Student: The target is aspartate 1-decarboxylase from Actinomycetota, an enzyme that makes beta-alanine from aspartate.
Target sequence: MRRYVRAKIHGLRVTQSALRYHGSVGVDEELLKAADIDHFEQVDVVNLNTGDRWQTYAIPAGKGQFCLNGGSARLGCVGDECLIIVYGYSERFEGARVLMLGAENEVIDSFDYKDGVPGHKS
The binder is a nanobody, numbered here straight along its chain.
Starting binder sequence: QVQLQESGGGLVQAGESLRLSCAASGGTSSLDAMGWFRQAPGKEREFVASIDLKSGDTYAMDFVKGRFTISRDNSKNTLYLQMNSLKPEDTAVYYCAAVGSREVGGQFEVNLYWGQGTQVTVSS

Computed backbone of the complex, before any changes:
Amino acid sequence: MRRYVRAKIHGLRVTQSALRYHGSVGVDEELLKAADIDHFEQVDVVNLNTGDRWQTYAIPAGKGQFCLNGGSARLGCVGDECLIIVYGYSERFEGARVLMLGAENEVIDSFDYKDGVPGHKS
Amino acid sequence: QVQLQESGGGLVQAGESLRLSCAASGGTSSLDAMGWFRQAPGKEREFVASIDLKSGDTYAMDFVKGRFTISRDNSKNTLYLQMNSLKPEDTAVYYCAAVGSREVGGQFEVNLYWGQGTQVTVSS
Repeated sequence: MRRYVRAKIHGLRVTQSALRYHGSVGVDEELLKAADIDHFEQVDVVNLNTGDRWQTYAIPAGKGQFCLNGGSARLGCVGDECLIIVYGYSERFEGARVLMLGAENEVIDSFDYKDGVPGHKS
Repeated sequence: QVQLQESGGGLVQAGESLRLSCAASGGTSSLDAMGWFRQAPGKEREFVASIDLKSGDTYAMDFVKGRFTISRDNSKNTLYLQMNSLKPEDTAVYYCAAVGSREVGGQFEVNLYWGQGTQVTVSS
């Protein structure tokens, strides 16, 4: 088994920081569905404004929302741009779903790195 | 480590109700949230409902909203799923899950725990 990137969400803007909840990131449920990220699934978060990278779990949030909860709230501020990365384990690369977001956390482009066996057509 | 044990599954007729229980033990103070997942034969496991253990806020998927209610009893460390108006499509193994996140040396550790599952079968 090898660890491959399975999904990425680019351009995710922090809309709330809530220190008083348990640690998690809240993500617009439609983004979770579009990226095939399950509830409680472990995600890596990269804050592009601060350079911090941490692991946490995802929970659903309202439309357009990206919330840093608990300990995650110490790693970013409202308006920061973040990236979510999710990994999976497989014998070979099965493809990865990529979402590109606009200023309101809406999907403005999406694509898959799905081209069969990695490296033979690229 | 955290251990989860489900109970309350069984065979019921469509339209009937069941209440699932999940007893949690072994370091449960480290948990952030608990929830229920289910897996029907030949299908991927899917999320059903969850509760945040700090706020008490609940979330349920649209396909069970209004029929299933998640709750817990803090004094017993027990999670419940009340399943009303059951349909044959609800037939699955139901899994209790718990997740905790804590900071260790400036890094977060995410731990996800699963029960062994309890079978729910809904006949038409």
Where does the binder sit?

Tutor: In the model, it covers a patch built around target strand residues Phe40, Gln42, Trp54 to Tyr57, Ile59 and Pro60. Loop residues such as Tyr21, His22 and His39 lie along the patch, as do helix residues Glu29, Gly71 and Leu75. Binder CDR3 supplies much of the apolar contact: Ala97, Val99 and Leu112 meet target Phe40, Val110 meets Gln42 and Thr56, and Phe108 meets Trp54, Gln55 and Gly71. In CDR1, Asp32 hydrogen-bonds to target His22 and Tyr57. In CDR2, Tyr59 bonds to Glu29 and touches Pro60, while Lys54 reaches Arg20, Tyr21 and His22. The structures are computed too, and every effect on binding we discuss comes from a calculated interface score, not from an experiment.

Student: Take a first variant with three mutations: Leu31 to Phe in CDR1, plus Phe108 to Tyr and Leu112 to Asp in CDR3. How does it fare?

Tutor: It comes out behind the starting design in the prediction, so the starting design remains the working design. Leu31 only grazes target His22, but Phe108 lies against Trp54, Gln55 and Gly71, and Leu112 against Phe40. The model finds no placement for the variant that it trusts, so the new contacts can't be read. One likely contributor is Asp112, which would put a charge where an apolar side chain meets Phe40. The three changes are not separated, though.

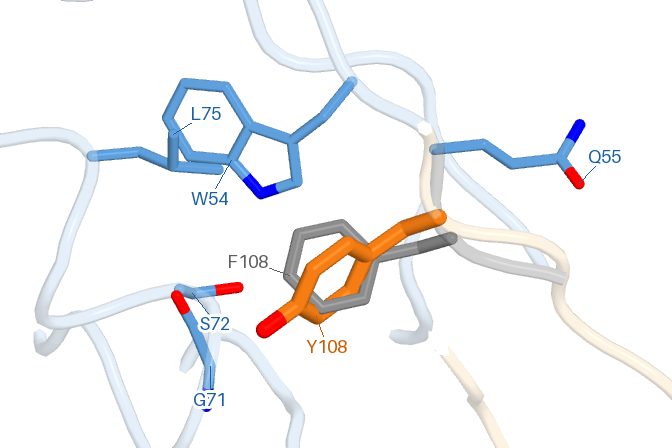
Close-up of binder Phe108 to Tyr near target Trp54, Gln55, Gly71, Ser72 and Leu75, with the old side chain gray, the new one orange and the target's residues blue. These views use one predicted model apiece and draw its polar contacts as dashes; the discussion ignores those that don't recur across predictions.

Student: What about Ala33 to Gly in CDR1, together with Asp57 to Glu and Tyr59 to Ser in CDR2?

Tutor: This variant also ranks lower than the working design, which stays unchanged. Before the mutations, Ala33 touches target Phe40, Asp57 sits near Tyr21, and Tyr59 bonds to Glu29 while covering Pro60. Afterwards the predicted pose is too uncertain to give contacts. Ser59 lacks the aromatic ring of Tyr, which may cost contact with Pro60, but the mutations come as a set and no single one can be blamed.

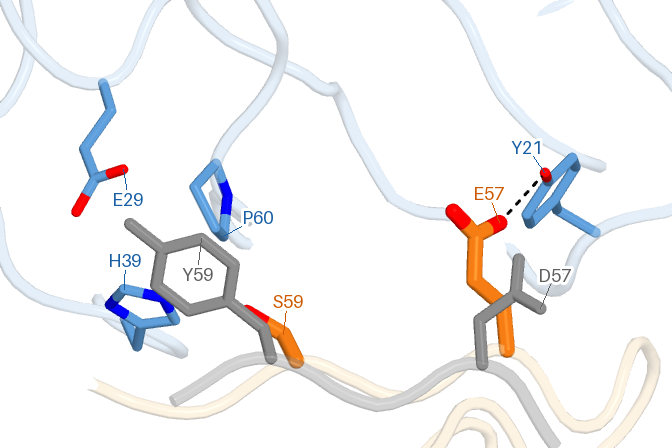
Close-up of binder Tyr59 to Ser and Asp57 to Glu near target Tyr21, Glu29, His39 and Pro60.

Student: Now Leu53 to Val and Lys54 to Leu in CDR2, with Ser101 to Val in CDR3. Does losing a lysine matter?

Tutor: The variant comes out ahead in the prediction, and all three mutations carry forward into the working design. Lys54 gives up its hydrogen bond to the backbone of target Arg20, yet Leu54 still touches Arg20, Tyr21 and His22. Val53 now rests on His22, and Val101 keeps the contact with Tyr57 that Ser101 had. Removing a positive charge from beside Arg20 may help, although the gain belongs to the set.

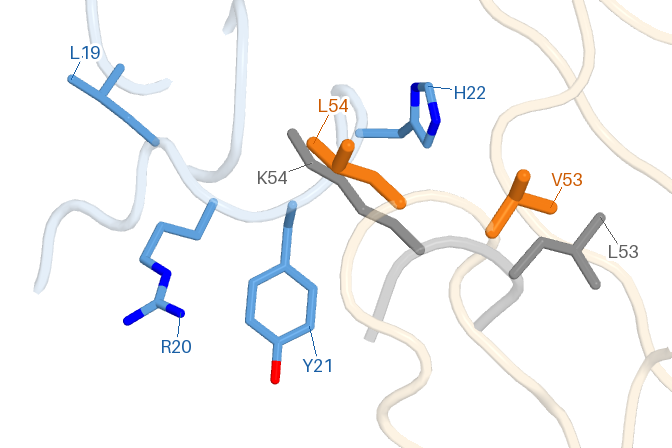
Close-up of binder Lys54 to Leu and Leu53 to Val near target Leu19, Arg20, Tyr21 and His22.

Student: Next, Gly35 to Lys in CDR1, with Val99 to Leu and Leu112 to Pro in CDR3?

Tutor: That ranks far lower, and the working design stays as it is. Gly35 lies close to target Phe40, Val99 touches Phe40 and Tyr57, and Leu112 touches Phe40, so all three mutations fall around one aromatic residue. The variant's own pose is not reliable enough to show what replaces those contacts. Lysine is far larger than glycine, and there may be no room for it, but this set can't tell us which change does the damage.

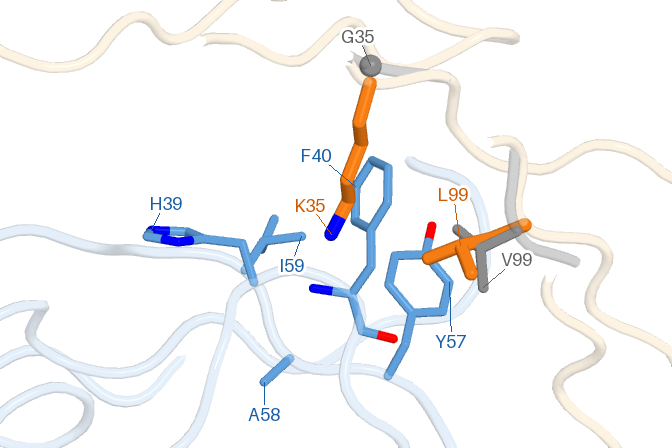
Close-up of binder Val99 to Leu and Gly35 to Lys, laid onto the earlier design's pose, near target His39, Phe40, Tyr57, Ala58 and Ile59.

Student: A single mutation, then: Leu54 to Pro in CDR2.

Tutor: The prediction barely moves; the variant ranks level with the working design and isn't adopted. Leu54 touches target Arg20, Tyr21 and His22, whereas Pro54 keeps only His22, and neighbouring Val53 loses its own contact with His22. Since the ranking holds, those lost contacts probably contribute little.

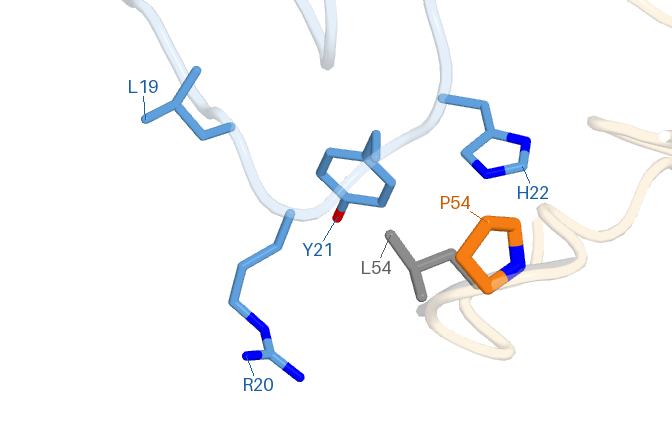
Close-up of binder Leu54 to Pro near target Leu19, Arg20, Tyr21 and His22.

Student: And Gly35 to Met in CDR1, with Leu54 to Ile and Asp57 to Glu in CDR2?

Tutor: It comes out behind, so none of the three is kept. Met35 does gain contact with target Phe40, and Asp32 gains a hydrogen bond to Tyr57. Against that, Ile54 holds only His22, and Glu57 loses the bond that Asp57 makes to Tyr21. Glutamate carries the same charge as aspartate but is longer, which may spoil that bond. Which loss matters most remains open.

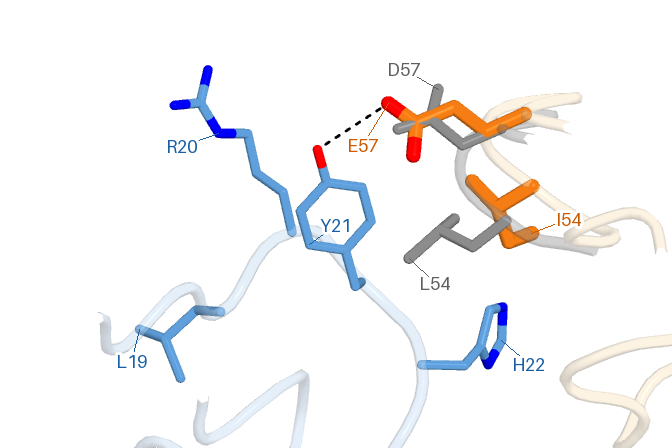
Close-up of binder Leu54 to Ile and Asp57 to Glu near target Leu19, Arg20, Tyr21 and His22.

Student: What of Leu31 to Ile in CDR1, with Glu109 to Val and Asn111 to Ser in CDR3?

Tutor: This one ranks higher, and the working design now carries Ile31, Val109 and Ser111. The contacts don't explain why. Leu31 merely brushes target His22 beforehand, Glu109 and Asn111 have no steady target contact, and none of the replacements gains one. Val53 even loses its touch on His22. The benefit is predicted for the trio, with no cause visible at the interface.

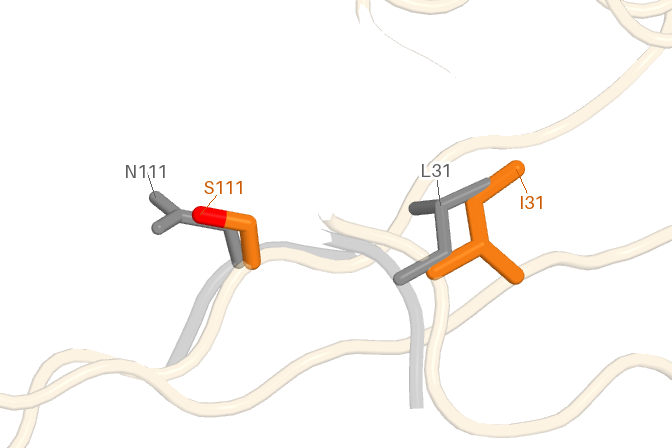
Close-up of binder Leu31 to Ile and Asn111 to Ser, with no target residue close enough to be drawn.

Student: Consider Ala33 to Thr in CDR1, Asp52 to Gln in CDR2 and Val101 to Ala in CDR3.

Tutor: Again there is no real change in predicted rank, and the working design stands. Thr33 keeps Ala33's contacts with target Phe40 and Tyr57 and adds a hydrogen bond to Tyr57. Gln52 gives up Asp52's contact with Tyr21, and Ala101, being smaller than valine, loses Gly23 but keeps Tyr57. Gains and losses may simply cancel.

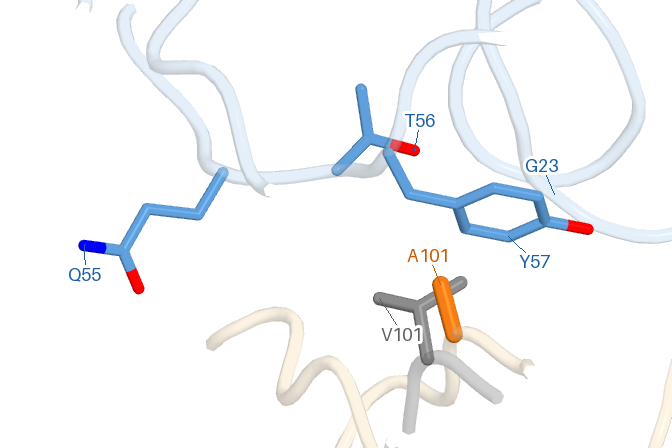
Close-up of binder Val101 to Ala near target Gly23, Gln55, Thr56 and Tyr57.

Student: Then Asp32 to His and Ala33 to Ile in CDR1, with Phe108 to Leu in CDR3?

Tutor: It falls far behind in the prediction, and nothing is carried over. In the working design, Asp32 hydrogen-bonds to target His22, Ala33 touches Phe40 and Tyr57, and Phe108 covers Trp54 and Leu75. No dependable pose emerges for the variant. Replacing an acidic side chain with histidine opposite the target's own histidine probably loses a good polar match, but the other two mutations may share the blame.

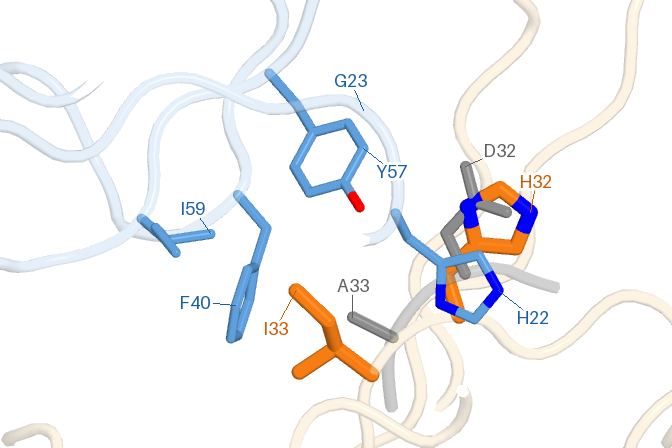
Close-up of binder Asp32 to His and Ala33 to Ile near target His22, Gly23, Phe40, Tyr57 and Ile59.

Student: Asp52 to Phe, alone, in CDR2?

Tutor: The variant comes out ahead, and Phe52 joins the working design. Asp52 touches target Tyr21; Phe52 instead meets His22 and Ile59. An apolar ring likely suits Ile59 better than a charged side chain does, and as a lone mutation it earns the predicted gain itself. Around it, Asp32 now bonds to Tyr57 and Tyr59 reaches His39. One blemish appears: binder Glu44 comes close to target Asp36, which has the same charge.

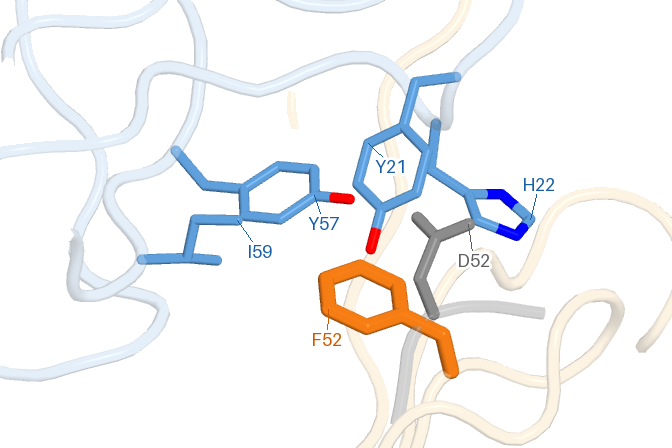
Close-up of binder Asp52 to Phe near target Tyr21, His22, Tyr57 and Ile59.

Student: Could a bigger ring do more? Try Phe52 to Trp and Tyr59 to Met in CDR2, with Val101 to Ala in CDR3.

Tutor: It ranks far lower, so Phe52, Tyr59 and Val101 all stay. Trp52 keeps target Ile59 and picks up Tyr57 but loses His22. Met59 keeps Pro60 and loses His39, while Ala101 loses Gly23. Elsewhere, Asp57's bond to Tyr21 and Glu103's salt bridge with Arg74 disappear. Tryptophan may be too bulky here, though the set leaves that unproven.

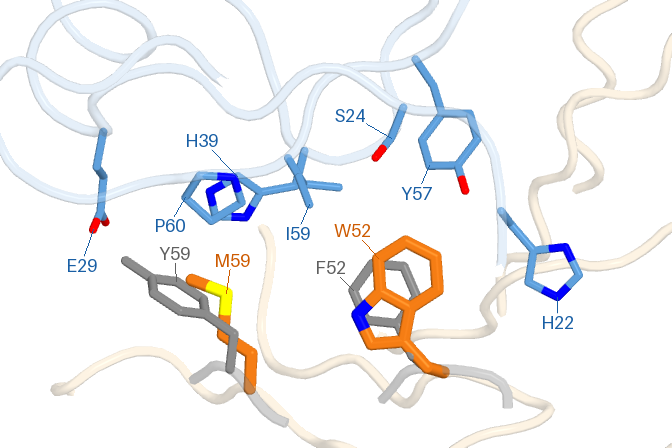
Close-up of binder Phe52 to Trp and Tyr59 to Met near target His22, Ser24, Glu29, His39, Tyr57, Ile59 and Pro60.

Student: Leu112 to Pro came up earlier in a group. What does it do by itself in CDR3?

Tutor: By itself it drops far behind in the prediction, and Leu112 is retained. Leu112 rests on target Phe40; Pro112 has no steady target contact. The salt bridge between binder Glu103 and target Arg74 goes too, while Ala33 gains Tyr57. Proline is smaller and more rigid than leucine, which probably costs the apolar contact. Here the mutation is isolated, so the large predicted loss is its own.

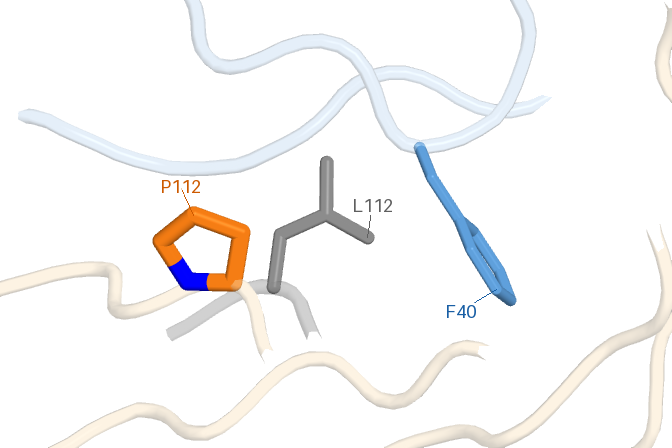
Close-up of binder Leu112 to Pro near target Phe40.

Student: How about Leu54 to Met and Asp57 to Arg in CDR2, plus Val101 to Ser in CDR3?

Tutor: That variant ranks lower, leaving the working design untouched. Met54 still touches target His22, just as Leu54 does. Arg57 only skims Tyr21, where Asp57 makes a hydrogen bond, and Ser101 keeps Tyr57 but loses Gly23. Reversing the charge at position 57 is a plausible cause, not an isolated one.

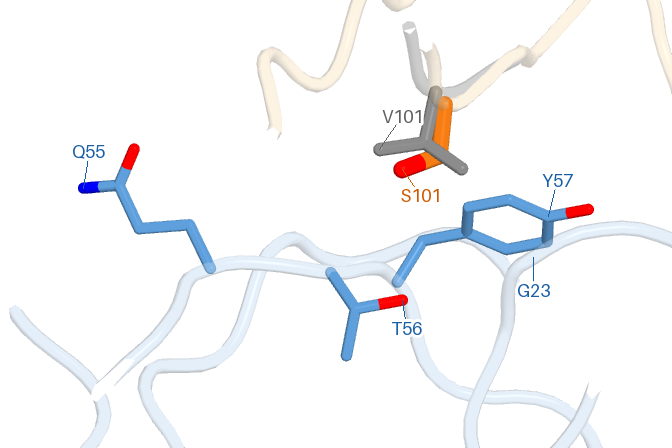
Close-up of binder Val101 to Ser near target Gly23, Gln55, Thr56 and Tyr57.

Student: If smaller residues at 101 lose contact, what about a larger one, Val101 to Tyr alone?

Tutor: It comes out behind as well, and Val101 stays. That is instructive, because Tyr101 keeps target Gly23 and Tyr57, adds Thr56 and hydrogen-bonds to the backbone of Gln55. Meanwhile Tyr59 loses His39 and Glu103 loses its salt bridge with Arg74. The larger side chain may disturb its surroundings, so more local contact does not mean a better predicted interface.

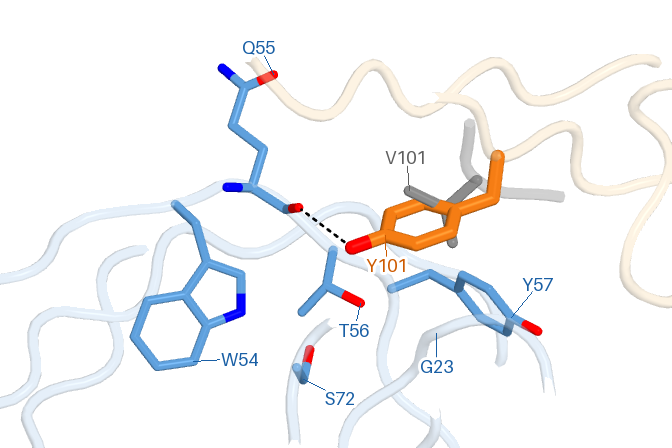
Close-up of binder Val101 to Tyr near target Gly23, Trp54, Gln55, Thr56, Tyr57 and Ser72.

Student: And Asp32 to His in CDR1, Leu54 to Tyr in CDR2 and Phe108 to His in CDR3?

Tutor: This ranks far lower, and the working design is kept. Asp32 bonds to target Tyr57 and touches His22, Leu54 touches His22, and Phe108 covers Trp54, Gly71 and Leu75. The variant's contacts can't be read with any confidence. His32 again gives up an acidic group, a likely cost, but it never appears without partners.

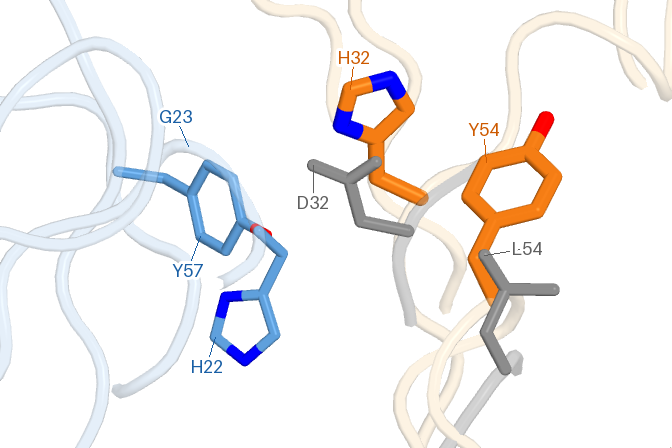
Close-up of binder Asp32 to His and Leu54 to Tyr near target His22, Gly23 and Tyr57.

Student: So which design is best overall?

Tutor: The one carrying Ile31, Phe52, Val53, Leu54, Val101, Val109 and Ser111. It ranks far higher than the start in the prediction, and its modelled interface is held with moderate confidence.
Final binder sequence: QVQLQESGGGLVQAGESLRLSCAASGGTSSIDAMGWFRQAPGKEREFVASIFVLSGDTYAMDFVKGRFTISRDNSKNTLYLQMNSLKPEDTAVYYCAAVGVREVGGQFVVSLYWGQGTQVTVSS

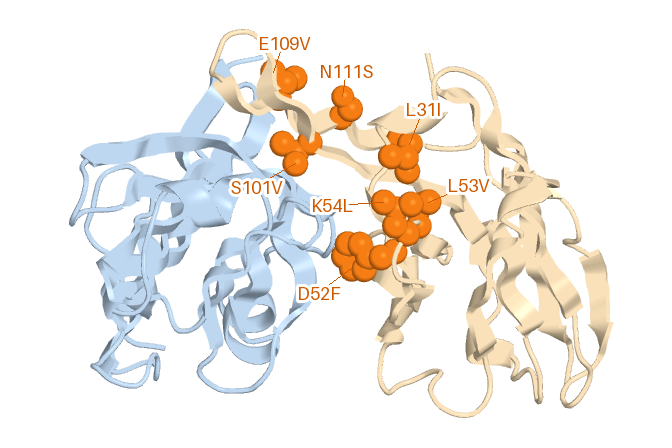
The whole final complex, with the target pale blue, the binder pale orange and the side chains that differ from the start shown as orange spheres.

Student: What does this target want from a binder?

Tutor: The predictions favor an apolar core around target Phe40. Leu112 is the firmest lesson: proline alone costs a great deal, and aspartate sits in a losing set. Keep position 35 as glycine, since lysine and methionine both appear in losing sets, and 33 small: alanine serves, threonine looks tolerable, and glycine and isoleucine come only with losses.

At 52, a phenylalanine facing His22 and Ile59 is favored on its own evidence; tryptophan is doubtful. At 101, a mid-sized apolar valine seems best. Tyrosine alone ranks lower, while alanine and serine give no gain in mixed sets. Position 54 needs no charge and accepts leucine or proline about equally.

Keep an aromatic phenylalanine at 108 against Trp54, and tyrosine at 59 near His39 and Pro60. Keep aspartate at 32 for His22 and Tyr57, and at 57 for Tyr21. Replacements at these four positions all fall in losing sets, so that advice is sensible rather than proven.

Avoid proline at 112, and avoid judging a mutation by its added contacts alone. The helpful trio at 31, 109 and 111 is a reminder that some predicted gains have no visible explanation at the interface.